Engineer: The site mixes charged side chains, greasy patches and backbone groups that need hydrogen-bond partners. How does one nanobody satisfy them all? The target is UPF0039 protein sll0451 from Synechocystis sp.

Target sequence: MEINWSWQRFNDISGEAMHEMLALRQEVFVVEQGCLYLDADGLDKQSWHLFGRTNDQQLVAYARLNFPNTRYPEPSFGRVLTSKAIRGMGAGRKIVAACIQKSLREYPNLDLQISAQAHLTEFYAEFGFTKVGDPYDDHGIEHISMIFRVPPNG

Starting nanobody: ELQLVESGGGLVQAGGSLTVSCAASGFTFDILYEHWSRQAPGKERELVATIIVGWSKTYADTVKGRFTISRDNAKNTLYLQMNSLKPEDTAMYYCAREVLSGPLGDYWGQGTQVTVSG

The two are predicted to dock like this:
């Protein structure tokens, strides 16, 4: 399966694409995962948005990369998702690597921080993330902060 | 089409060193990550070393301190330097890479055999 990837700033997202984005995020996080809290959390305007589309333009993958000083002093990605249509096909790894690459290109001297579900710590460790601090509860799901450290000045 | 070709495998004595390489031909790509994996007869393939976005490196515990992954961007070639080799390192070694533009899943090479005697 071939996926076409694009990064967009909030203000460049068409009304149609915004609707598709929010529908997919709600389908995965609210309906499938039972995350009973507002998905549109006020950070979308200060973020890069990664869209993954099939050749027939169906949105099947997504992630959000927050600017520095938005959620953390560091840039941070989240809302990593794949639709049921592409699960188990390696898209999650591609999304994470793409977020790291984007952050390094846009913010080459800044570390990258995430709030990872605790059961995914080994997955993110494969990319070089290390745990920071203690586990904590986030809406009933255990999380841990993890950081990807960038050497100074490249 | 992207093709990955491993080379540099062979027979080496325990305690010795060997470098395997993986040359890519085809389109120039935004490389997201690259890795070396290995498979011994009758065992599952295991991840050995990863290089992410061209500089972040991770290693399996069984090879830390002995193996080094690296990349030559000019030659579009991935390397695995293997030092202090043990008979347990005997396996077929595969390179793989994930690129931004392309189908889902990794591109894989055909493998190169490393045999450690002694």
């Amino acid at each position: 399966m071939e996926i076409n990837w694009s990064w967009q700033r909030f203000n460049d997202i068409s009304g149609e694409a915004m609707h598709e984005m929010l529908a997919l995020r709600q389908e995965v996080f609210v309906v499938e995962q039972g995350c009973l809290y507002l998905d549109a959390d006020g950070l979308d305007k200060q973020s890069w948005h990664l869209f993954g589309r099939t050749n027939d333009q169906q949105l099947v993958a997504y992630a959000r990369l927050n600017f520095p000083n938005t959620r953390y002093p560091e840039p941070s990605f989240g809302r990593v998702l794949t639709s049921k249509a592409i699960r188990g096909m390696g898209a999650g790894r591609k999304i994470v690597a793409a977020c790291i690459q984007k952050s390094l290109r846009e913010y080459p001297n800044l570390d990258l921080q995430i709030s990872a579900q605790a059961h995914l710590t080994e997955f993110y460790a494969e990319f070089g993330f290390t745990k920071v601090g203690d586990p904590y509860d986030d809406h009933g799901i255990e999380h841990i902060s993890m950081i990807f450290r960038v050497p100074p000045n490249g | 089409e992207l093709q990955l070709v491993e080379s540099g495998g062979g027979l080496v004595q325990a305690g010795g060193s060997l470098t395997v390489s993986c040359a890519a031909s085809g389109f120039t790509f935004d490389i997201l990550y690259e890795h070396w994996s290995r498979q011994a007869p009758g065992k599952e393939r295991e991840l050995v070393a990863t290089i992410i976005v061209g500089w972040s490196k991770t290693y399996a515990d069984t090879v830390k301190g002995r193996f080094t992954i690296s990349r030559d961007n000019a030659k579009n070639t991935l390397y695995l330097q293997m030092n202090s080799l043990k008979p347990e390192d005997t396996a077929m070694y595969y390179c793989a890479r994930e690129v931004l533009s392309g189908p889902l899943g990794d591109y894989w090479g055909q493998g190169t055999q490393v045999t450690v005697s002694g």

Analyst: Every structure and binding outcome here is computed, not measured. Numbering is sequential along each chain, with no antibody scheme, and residues are the nanobody's unless marked as the target's. The starting design, our first baseline, has no reliable predicted placement.

Engineer: Would ordering V99→T, in CDR3, give me a better binder?

Analyst: No, the prediction is an equivalent one. Swapping a methyl for a hydroxyl leaves the placement unresolved, so V99 stays.

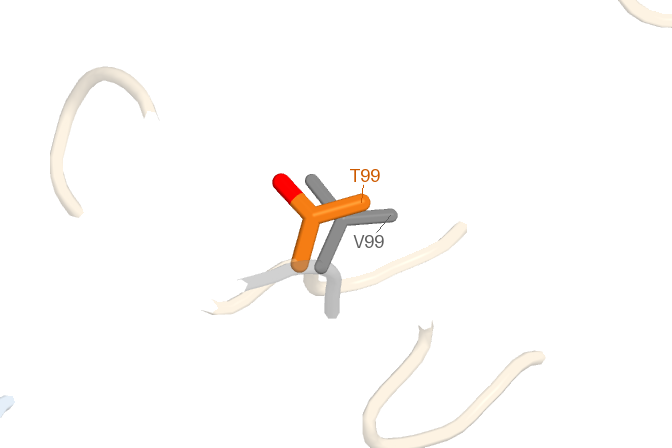
V99→T, with the old side chain gray and the new one orange; target residues, otherwise blue, are too distant to appear. In every panel, a dashed line is a polar contact in that particular model; the text follows the consensus of the predictions, so the two can differ.

Engineer: Predict the consequence of T58→S, in CDR2.

Analyst: Probably no change in engagement. Neither version docks convincingly, leaving no contacts to interpret. T58 stays.

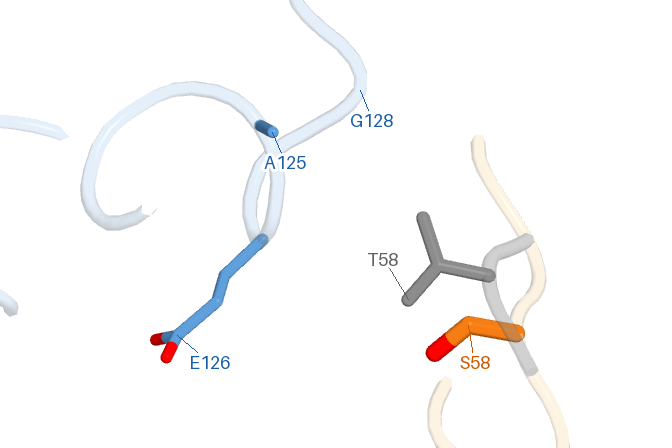
T58→S with target A125, E126 and G128.

Engineer: Would Y33→E, in CDR1, be worth keeping?

Analyst: Yes, predicted binding improves slightly, and this becomes the baseline. A defined pose emerges, with E33 forming a salt bridge to target R93. The carboxylate plausibly gives that helix arginine a countercharge that tyrosine cannot.

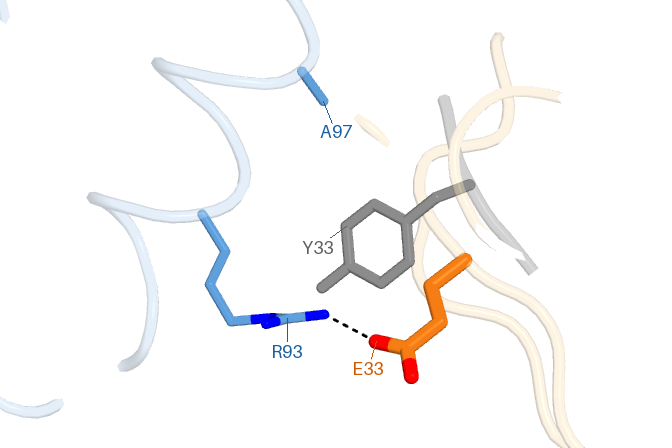
Y33→E with target R93 and A97.

Engineer: Would ordering F29→D/I31→V, both in CDR1, give me a better binder?

Analyst: Yes, a better one as modelled, and both carry forward. Position 29 has no consistent contact before or after, and position 31 keeps its backbone hydrogen bond to target Q101. D30 now rests against that glutamine, and S56 shifts its hydrogen bond from the backbone of target E126 to that of F127. E98 loses a salt bridge to target R93, and L100 leaves target A98. The benefit may be indirect, and neither replacement can take sole credit.

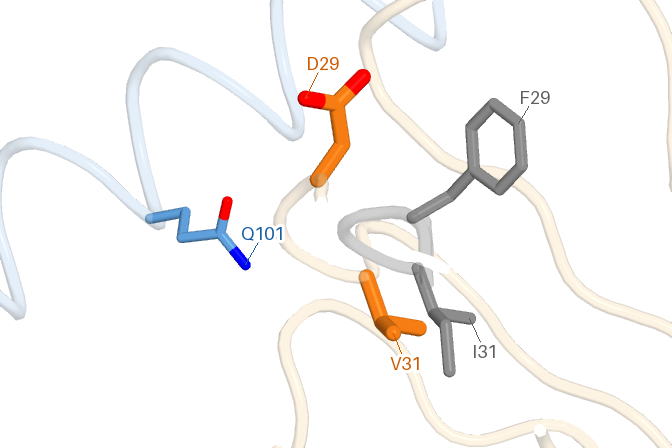
F29→D/I31→V with target Q101.

Engineer: What does W55→D/L100→M, in CDR2 and CDR3, do to engagement?

Analyst: Probably little, so the baseline stands. Aspartate gives up tryptophan's packing against target F148 and P151. Methionine keeps the backbone hydrogen bonds to target W5 and K94, and extends its packing from target W5 to L50 and A98. A loss and a gain may cancel, but this round cannot separate them.

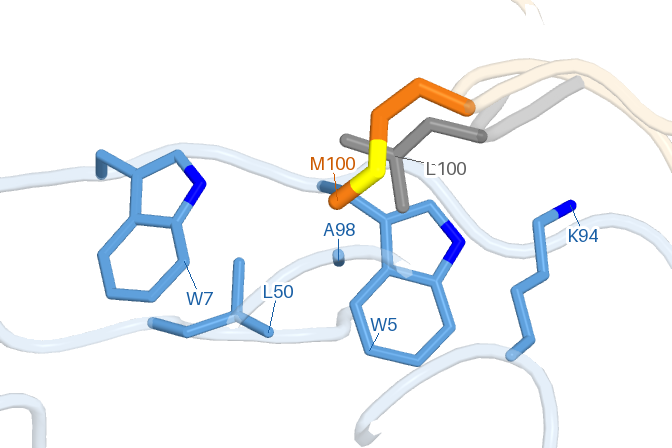
L100→M with target W5, W7, L50, K94 and A98.

Engineer: If L100→E were adopted, would it be worth keeping?

Analyst: No, predicted binding declines sharply. Leucine lies against target W5 while its backbone bonds to target W5 and K94; with glutamate, no dependable pose remains. Burying a charge beside that aromatic ring is probably costly.

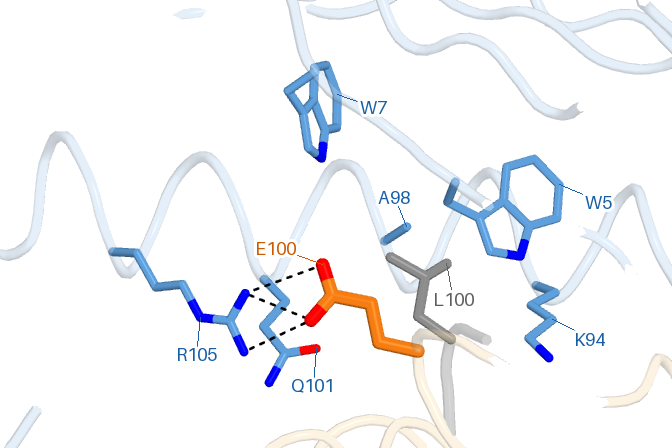
L100→E with target W5, K94 and A98.

Engineer: Would ordering L104→E, in CDR3, improve on what I have?

Analyst: No, expect a far worse binder. Leucine nestles among target I3, M89 and A91 and pairs its backbone with that of target M1. Glutamate leaves the docking uncertain, presumably because this nonpolar patch cannot compensate for stripping water from a carboxylate.

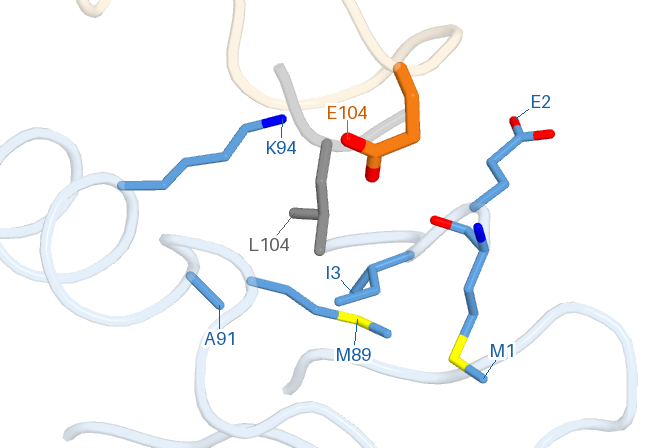
L104→E with target M1, I3, M89 and A91.

Engineer: Predict the consequence of L104→M.

Analyst: Probably no change in engagement, so leucine stays. Methionine still covers target I3 and A91, but loses target M89 and the bond to M1. Elsewhere, V31 and L100 each shed a backbone bond while L32, V53 and S56 gain contacts. Set beside glutamate, this suggests that hydrophobic character matters more here than exact shape.

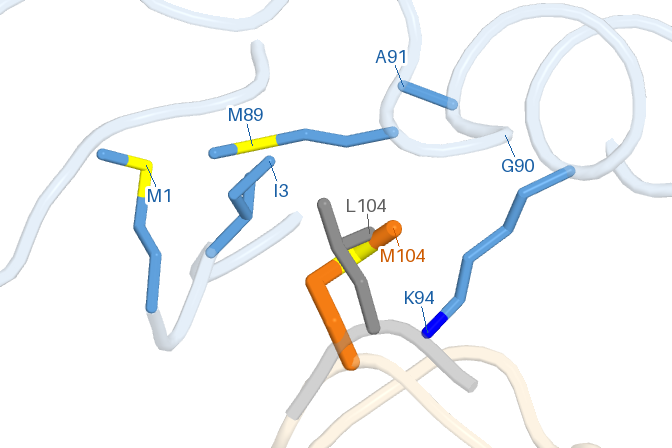
L104→M with target M1, I3, M89 and A91.

Engineer: Would V99→Y/L100→D be worth adopting?

Analyst: No, modelled binding falls steeply. Both original residues bond to target K94 through their backbones, and the variant has no trustworthy placement. Aspartate echoes the trouble with glutamate at 100, although the bulky tyrosine could also contribute.

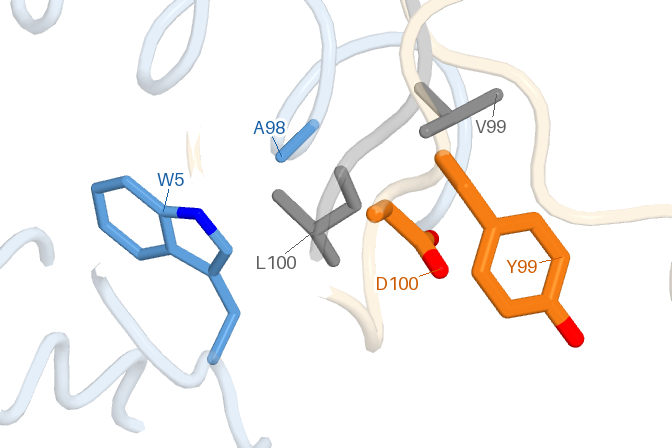
V99→Y/L100→D with target W5 and A98.

Engineer: Would ordering L32→D/V53→F, in CDR1 and CDR2, give me a better binder?

Analyst: No, a far worse one is predicted. L32 sits against target K94, A97 and A98, and V53 against target A97 and I100, all on one helix. After the replacements, the nanobody finds no clear position. Charge at 32, crowding at 53, or both could spoil that fit.

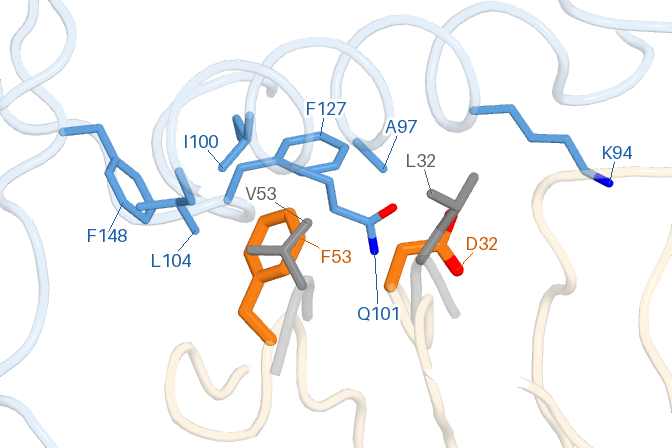
L32→D/V53→F with target K94, A97, I100 and F127.

Engineer: What follows from V31→I/P103→E, in CDR1 and CDR3?

Analyst: Probably weaker engagement, so neither is kept. Position 31 retains its bond to target Q101. Proline only grazes target M1, E2 and K94, whereas glutamate presses against target E2. Some packing appears elsewhere, but D30 leaves target Q101 and S56 loses its bond to target F127. The two glutamates may repel, though restoring isoleucine could matter too.

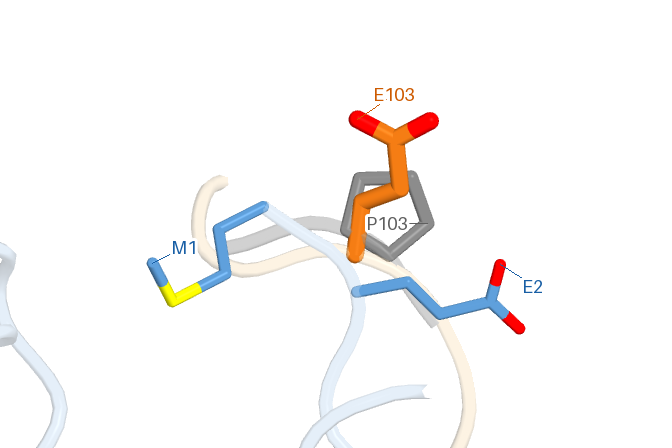
P103→E with target M1 and E2.

Engineer: If E98→S, in CDR3, were adopted, would it be worth keeping?

Analyst: Yes, predicted binding improves greatly, making this the baseline. Glutamate leans on target K94, while serine scarcely reaches it. L100 regains packing with target A98 and loses its backbone bond to target K94. These contacts do not explain so large a gain. Perhaps glutamate, no longer bridging to target R93, is costly to bury, and a smaller neutral residue lets the loop settle.

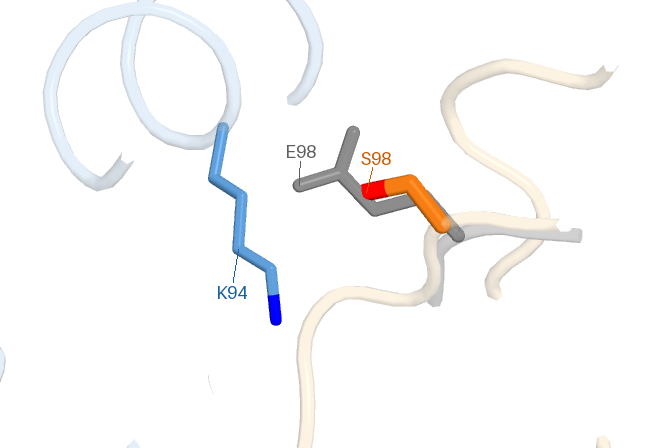
E98→S with target K94.

Engineer: Would ordering G54→D/P103→D, in CDR2 and CDR3, improve on that?

Analyst: No, it is predicted to bind worse. Position 54 makes no lasting contact either way. D103 keeps proline's backbone bond to target K94 and trades packing on target E2 for hydrogen bonds to the backbone of target M1 and E2. CDR2 gains packing, but S56 again loses its bond to target F127. An acid near target E2 is again suspect, though losing glycine's flexibility may also hurt.

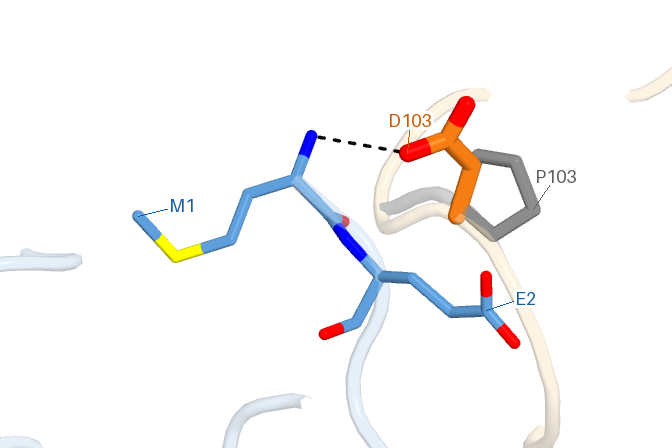
P103→D with target M1 and E2.

Engineer: Predict the consequence of G105→A, in CDR3.

Analyst: Probably unchanged engagement, so glycine stays. It brushes target K94, while alanine has no regular partner. Shifts elsewhere, including a new S101 bond to the backbone of target W5 and lost L32 packing on target A98, bring no clear net benefit.

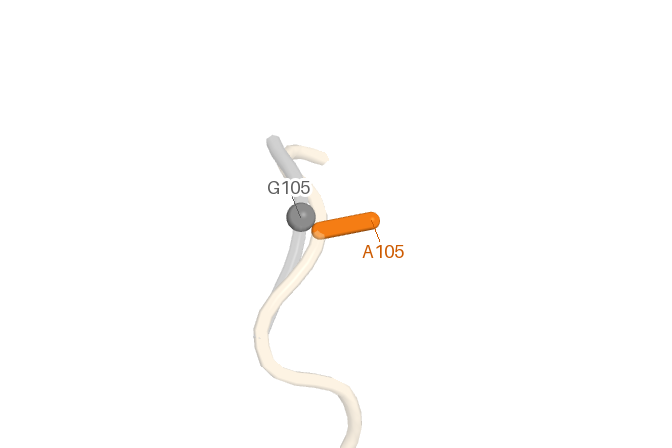
G105→A, with no target residue near enough to draw.

Engineer: Would G102→F, also in CDR3, be worth keeping?

Analyst: No, computed binding declines severely. Glycine pairs backbone to backbone with target I3; phenylalanine's backbone bonds to target K94 instead. V99 loses its own bond to that lysine, and S56 leaves target F127 for E126. Glycine probably permits a close approach or loop shape that a large side chain prevents.

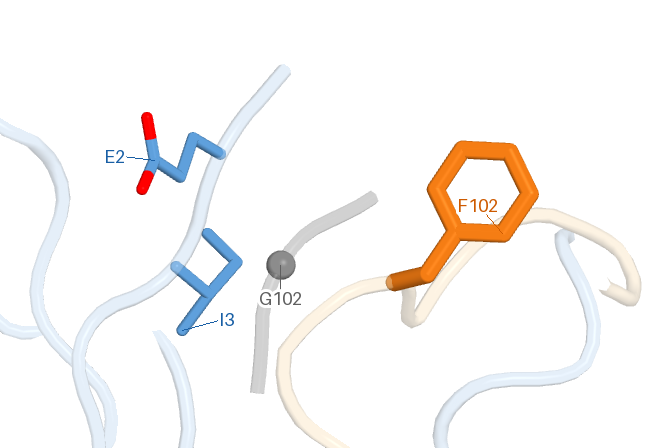
G102→F with target E2 and I3.

Engineer: Which design comes out best overall?

Analyst: The one carrying F29→D/I31→V/Y33→E/E98→S. It is predicted to bind far better than the start, with moderate confidence in its interface.

Its sequence: ELQLVESGGGLVQAGGSLTVSCAASGFTDDVLEEHWSRQAPGKERELVATIIVGWSKTYADTVKGRFTISRDNAKNTLYLQMNSLKPEDTAMYYCARSVLSGPLGDYWGQGTQVTVSG

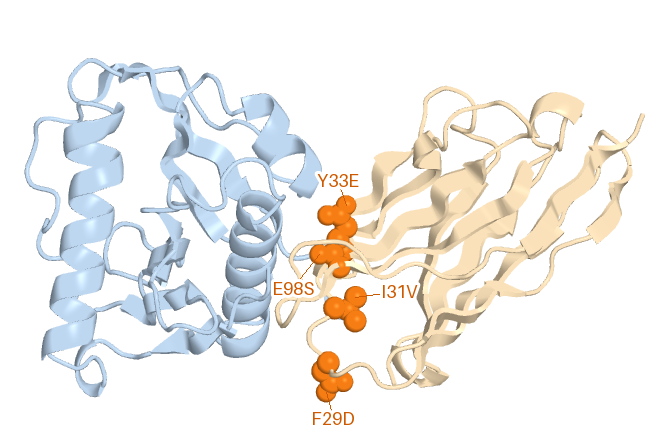
The final complex, with the target pale blue, the nanobody pale orange and side chains that differ from the start as orange spheres.

Engineer: What does this target want from a binder?

Analyst: The predictions favor an acid at 33 to pair with target R93, beside modest hydrophobic residues at 32 and 53 on the helix around target A97. I52 and S56 meet target F127, and the backbone at 31 bonds to target Q101.

In CDR3, they favor small, neutral serine over glutamate at 98, a nonpolar side chain at 100 against target W5, and leucine or methionine at 104 against target I3 and A91. Glycine at 102 preserves backbone pairing with the target's N-terminus.

They argue against acids at 100 and 104 and bulk at 102. Acids at 32 or 103 and an aromatic ring at 53 also look risky, though that evidence comes only from paired replacements.